# Changes to a nanobody against a YqcC-like domain-containing protein

Target, a YqcC-like domain-containing protein from Gammaproteobacteria: MVAVLISQPVPTMTSPQNSQALAQAADCVLAVEQAMRDGGLWHTDVPTPAAMASRTPFCADTLAFTEWLQFIFVPRMRELIETGGPLPSASGIAVMAEAKLTGNSSAENLVIEVLAAFDRLVEREAG

Starting nanobody, numbered sequentially along the chain: QVQLVESGGGLVQPGRSLRLSCAASGYNINLLPVAWYRQAPGKQRELVASIGVRGSTKYADSVKGRFTISRDNGKNTVYLQMNSLKPEDTAVYYCNVPLLDYWGQGTQVTVSS

Backbone model:
């Protein structure tokens, strides 16, 4: 059956026509980094290789969420954007951000809002 | 709670100038792309000008050479300098952060003899 032969999901790939989406993703990533730097959320110490190799989503067992943003999300997205994609096919980052960023600072609030915009962008481009 | 507040609108004669301000509260708007839109009665909103995080600008053809969008260094404000105003520029002008889909309340600009 053809459905069995294609049962493994194929990630949604962006096309060259998605240059606006890549530019919007780049704006999101830049806004996250700059908000974190402005708000004192940007770490000076690099996590251990073991911590960064966690298989738990968001490395939640080994990294603070701000460490995951800084050392996993930002570099990974920057690389994808620089090489023309593809963007992730799904993202639930904002929900995690709301759960983990509870200090109510202006920096944390901007990070949450930008990640929500990133989630919406990824969902729109995946359809 | 993020708010965008436009100011600087008013009634002016053709040929005169106005400067609109978009002040943000809640976070640093200079980290985000910002746009000005306008809506005349009975018409759809149209993009007037936009400014990227790194300072690149874009303008509608109808305002090129007359309007300038800018950021204020060290302030949480984006400006629209509108020179050589024409009756066709009469509209409510809105500040917008496209990435977050945030809009101000609008400020009325009326250009009339």

All structures and binding outcomes here were computational predictions, and none was measured in an assay.

## Round 1: Y27W

With Y27W in CDR1, predicted binding to the target stayed about level. The starting nanobody had no reliably modelled position on the target, and a larger aromatic ring did not supply one. The starting sequence remained the working design.

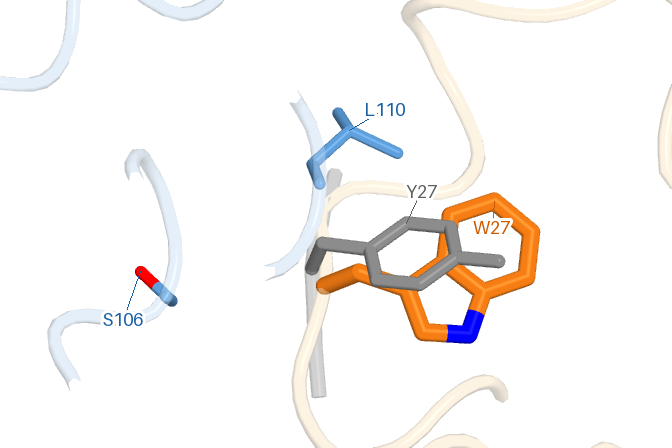
Y27W near target S106 and L110, with the old side chain in gray, the new one in orange and target residues in blue. These views use one predicted model apiece and draw its polar contacts as dashes; the text counts only contacts that most of the models share.

## Round 2: P33N and L99Y

The variant with P33N in CDR1 and L99Y in CDR3 was predicted to bind more weakly than the working design. It lost a rigid proline and traded an aliphatic side chain for a phenol. Its placement remained uncertain, so neither change could be singled out, and both were dropped.

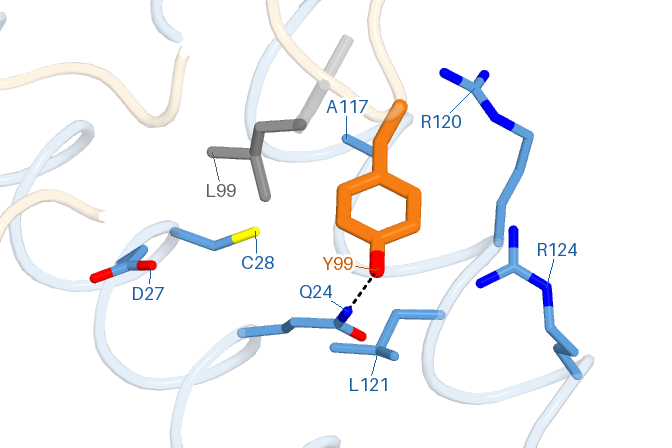
L99Y with target residues including Q24, D27, C28 and R120.

## Round 3: L32P

Edited by L32P, the binder was expected to hold the target less strongly. Proline removes a backbone NH and would restrict the shape of CDR1, but there were no trustworthy contacts to explain the loss. L32 was kept.

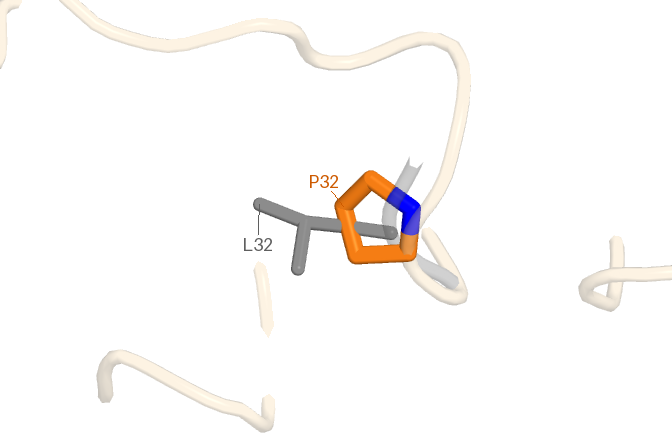
L32P, with the old binder laid onto the new pose and no target residue close enough to draw.

## Round 4: T57P

Introducing T57P into CDR2 loosened the modelled grip on the target. The change removed a hydroxyl group and constrained the backbone, though the unsettled docking left the cause unknown. T57 was kept.

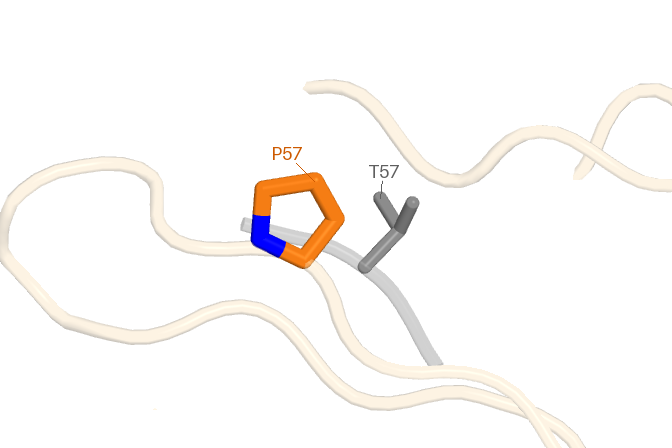
T57P, with no target residue close enough to draw.

## Round 5: G26S, L31E, L99I and L100Y

For G26S and L31E in CDR1 with L99I and L100Y in CDR3, computed binding went down. Three leucines were replaced at once, one by an acid, which may have disrupted a nonpolar binding surface. No dependable complex emerged to support that idea, and the set was discarded.

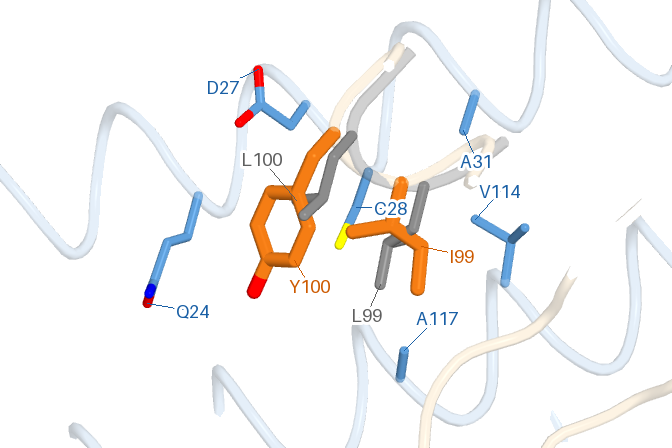
L99I and L100Y near target Q24, D27, A31 and V114, with the old binder laid onto the new pose.

## Round 6: Y27R and P33M

Given Y27R and P33M, both in CDR1, predicted binding dropped. The loop gained a positive charge and two flexible side chains in place of rings, yet still found no definite site on the target. Neither change was carried forward.

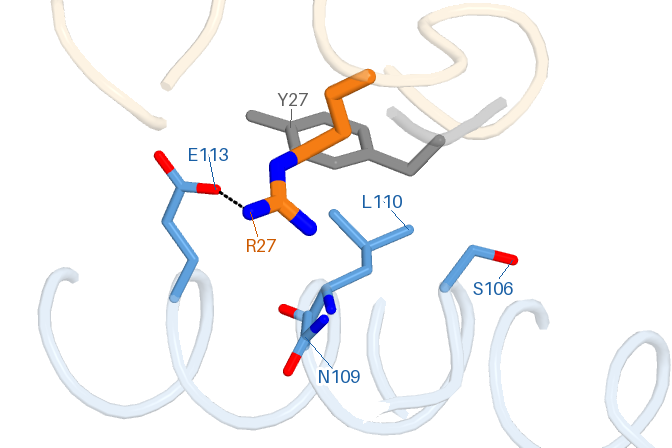
Y27R near target S106, N109, L110 and E113.

## Round 7: Y27L, L32P, L99R and Y102E

The variant combining Y27L and L32P in CDR1 with L99R and Y102E in CDR3 was modelled as weaker than the working design. L32P had already been unfavorable alone, but the two new CDR3 charges could also have contributed. The binding mode stayed unresolved, and all four changes were dropped.

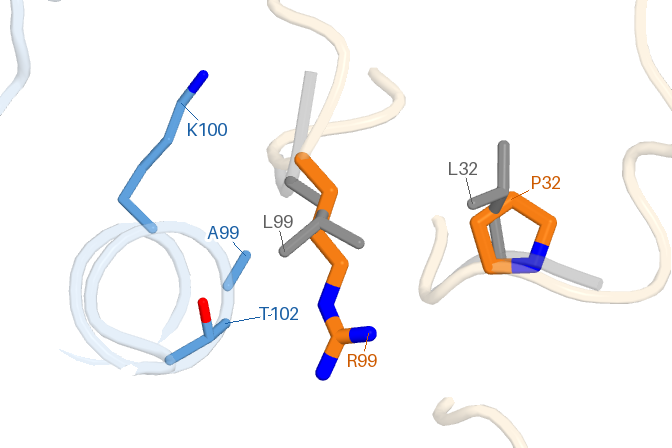
L99R and L32P with target A99, K100 and T102, the old binder laid onto the new pose.

## Round 8: L99F

With L99F as its only change, the binder was predicted to bind less strongly. This CDR3 position stayed nonpolar, so hydrophobicity alone appeared insufficient, although no reliable contacts were available to show why. L99 was retained.

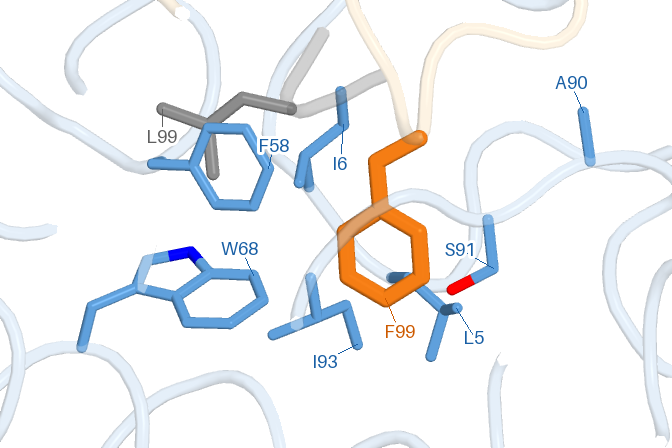
L99F near target L5, I6, F58 and W68, with the old binder laid onto the new pose.

## Round 9: L99N

Placing L99N in the working design weakened its computed hold on the target. The docking was again uncertain. A polar amide of roughly similar shape had now failed as well as an aromatic ring, suggesting that both the shape and the nonpolar character of leucine mattered. The change was dropped.

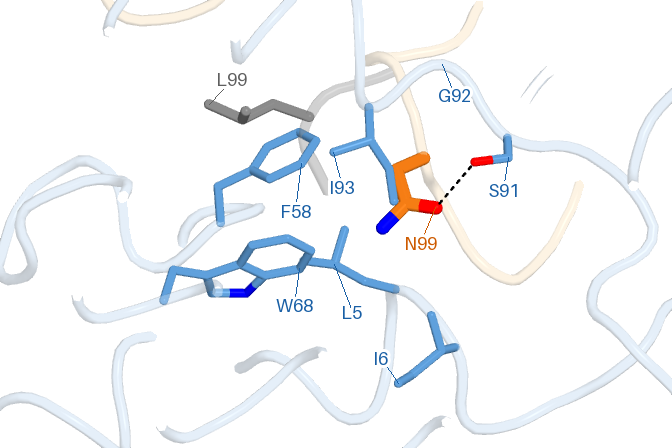
L99N near target F58, W68, S91 and I93, with the old binder laid onto the new pose.

## Round 10: V53Y and L99H

For V53Y in CDR2 together with L99H in CDR3, expected binding fell. Both changes replaced branched aliphatic side chains with rings bearing polar groups. The result matched the earlier losses at position 99, but the two effects could not be separated and no credible interface formed. Both were discarded.

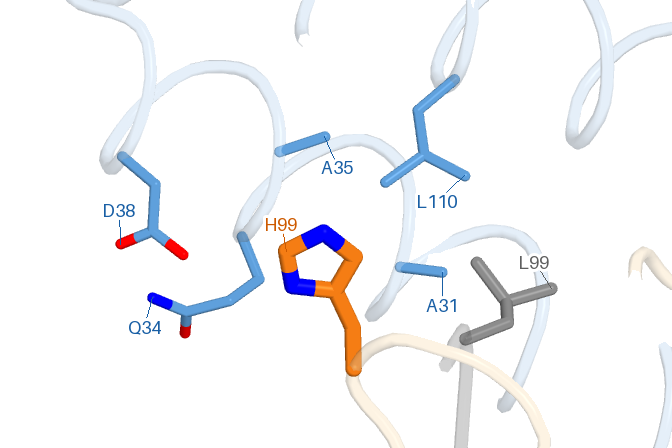
L99H near target A31, Q34, A35 and D38, with the old binder laid onto the new pose.

## Round 11: L31F

With L31F in CDR1, predicted binding rose. The nanobody took up a well-defined position for the first time, with F31 lying against target Q34, A35 and D38 on one helix. The small alanine probably left room for the ring, while the methylene groups of the glutamine and aspartate offered further packing surface. This variant became the working design.

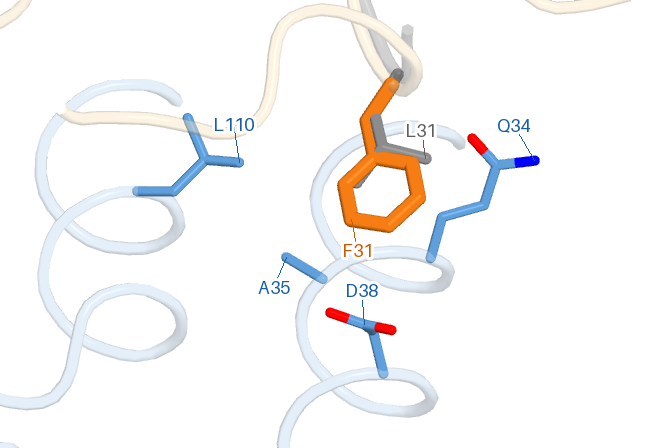
L31F with target Q34, A35, D38 and L110.

## Round 12: L99W

The L99W variant, built from the working design, was predicted to be a much weaker binder. Binder L99 in CDR3 had rested against target D27 and C28, and with tryptophan there the complex lost its defined arrangement. The indole may have been too bulky for a spot that leucine fitted, in keeping with the poor showing of every other variant at this position. L99 stayed.

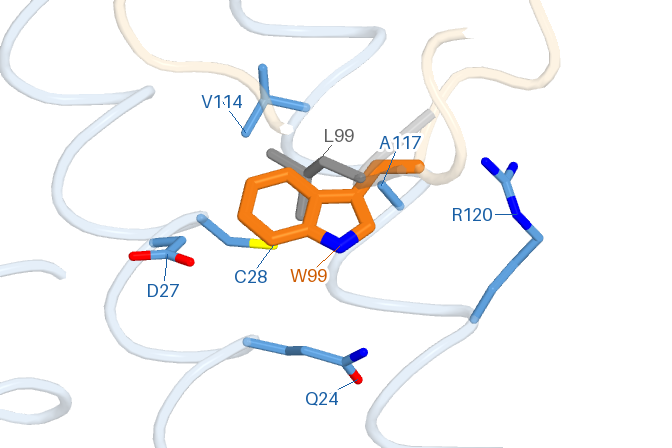
L99W near target Q24, D27, C28, V114, A117 and R120.

## Round 13: N28M and V53P

Edited by N28M in CDR1 and V53P in CDR2, the binder was expected to bind less strongly. Binder N28 had only grazed target L110, whereas binder V53 had packed against target L30. After the changes, the nanobody could no longer be placed reliably. Disturbing that valine–leucine contact was a plausible cause, but V53P was not tested alone. The pair was dropped.

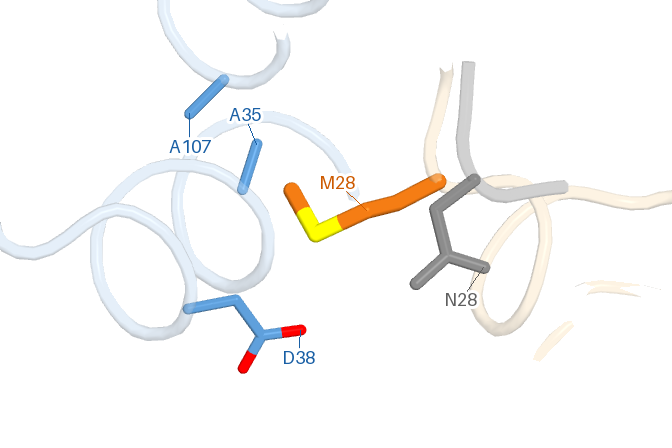
N28M near target A35, D38 and A107.

## Round 14: G26N and N28M

Grafting G26N and N28M onto CDR1 of the working design improved its predicted grip. Where binder N28 had just brushed target L110, M28 lay against target A35, S106, A107 and L110. A flexible, nonpolar side chain seemed well suited to this patch of small and aliphatic residues, even though binder Y27 lost its own packing on L110.

Binder position 26 made no lasting contact as either glycine or asparagine. The contacts therefore pointed to M28, and to V53P as the liability in round 13, but an effect of N26 on loop shape could not be excluded. Both changes entered the working design.

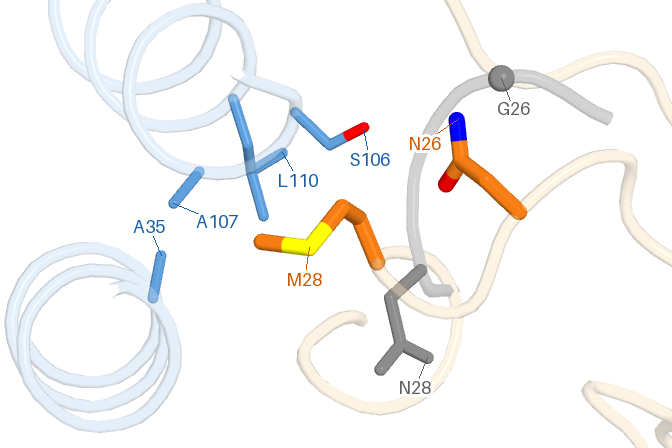
N28M and G26N with target A35, S106, A107 and L110.

## Round 15: Y27K, F31L, G52D and Y102R

For Y27K and F31L in CDR1, G52D in CDR2 and Y102R in CDR3, computed binding went up sharply. The nanobody shifted on the target. Binder Y102 had hydrogen-bonded to target E113, and R102 formed a salt bridge with it instead, adding charge complementarity at an acidic helical position.

Binder F31 had covered target Q34, A35, D38 and L110. The restored L31 sat on target A31, Q34 and A35, and its neighbor L32 gained packing on that same A31. Other contacts receded. Binder Y27 had packed against and hydrogen-bonded to target D38, but K27 only skimmed D38 and L110, and binder M28 no longer packed on L110. Binder position 52 had no persistent contact before or after.

The salt bridge and the reseated leucines may have outweighed those losses, though no single change could be credited. All four were carried into the working design.

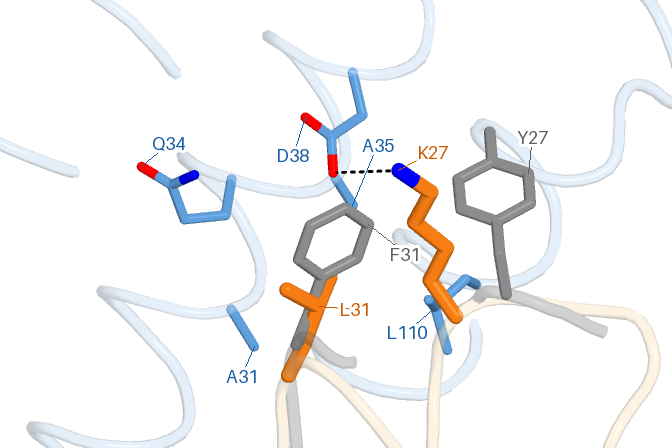
F31L and Y27K with target A31, Q34, A35, D38 and L110.

## Round 16: K27Y, M28N, I29F and V34M

Given K27Y, M28N, I29F and V34M, all in CDR1, predicted binding dropped steeply. Binder Y27 packed on target L110, which K27 had touched only lightly, while N28 lost the faint L110 contact of M28. Binder positions 29 and 34 made no sustained target contact in either form.

Binder L31 and L32 also gained packing on L110, but three contacts disappeared: binder L32 with target A31, binder P33 with target D27, and binder L99 with target Q24. The larger residues at 29 and 34 may have reshaped the loop, although neither was tested alone. Extra packing on L110 apparently did not compensate for a poorer fit along the Q24–A31 helix. The changes were discarded.

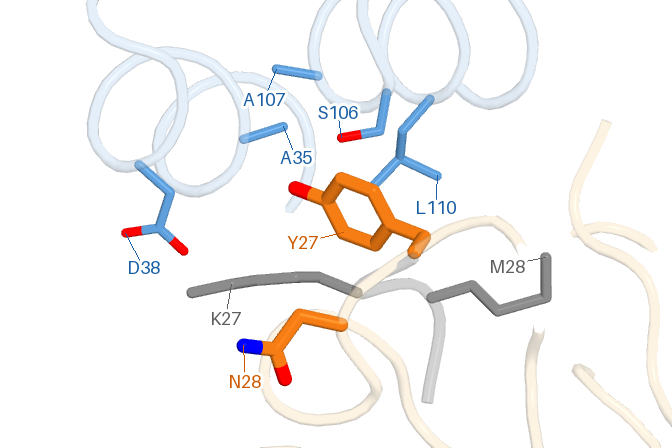
K27Y and M28N near target A35, D38, S106, A107 and L110.

## Round 17: P33S

The P33S variant was modelled as far weaker than the working design. Binder P33 in CDR1 had packed against target D27, and with serine the whole docking became uncertain. The proline ring probably supplied both a compact packing surface and a backbone restraint beside L31 and L32. The earlier losses with asparagine and methionine here, each accompanied by another change, were consistent with this. P33 was retained.

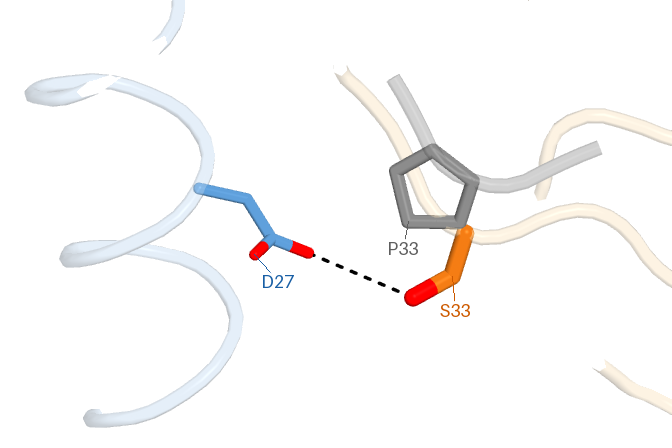
P33S with target D27.

## The final design and what the target favored

The best design overall came from round 15: QVQLVESGGGLVQPGRSLRLSCAASNKMINLLPVAWYRQAPGKQRELVASIDVRGSTKYADSVKGRFTISRDNGKNTVYLQMNSLKPEDTAVYYCNVPLLDRWGQGTQVTVSS

It differed from the start by G26N, Y27K, N28M, G52D and Y102R, with position 31 back to leucine. It was predicted to bind far more strongly than the starting nanobody, through a confidently modelled interface.

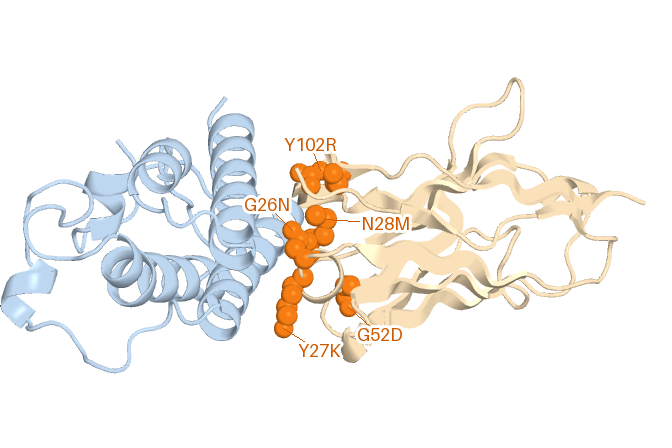
The final complex, with the target in pale blue, the binder in pale orange and side chains that differ from the start as orange spheres.

The predictions favored compact nonpolar side chains laid along the target's helices, with one charge pair alongside. In CDR1, binder L31 covered target A31, Q34 and A35, binder L32 shared A31, and binder P33 met target D27. Phenylalanine at 31 helped the starting sequence, but leucine served in the best design. In CDR3, binder L99 packed on target Q24 and D27, binder L100 packed on target E113 and V114, and a positive side chain, R102, paired with E113.

The predictions weighed against replacing binder L99, whether with aromatic or polar residues, against removing the proline at 33, and against introducing proline at 32 or 57. They also disfavored trading contact along the target's Q24–A31 helix for more packing on its L110.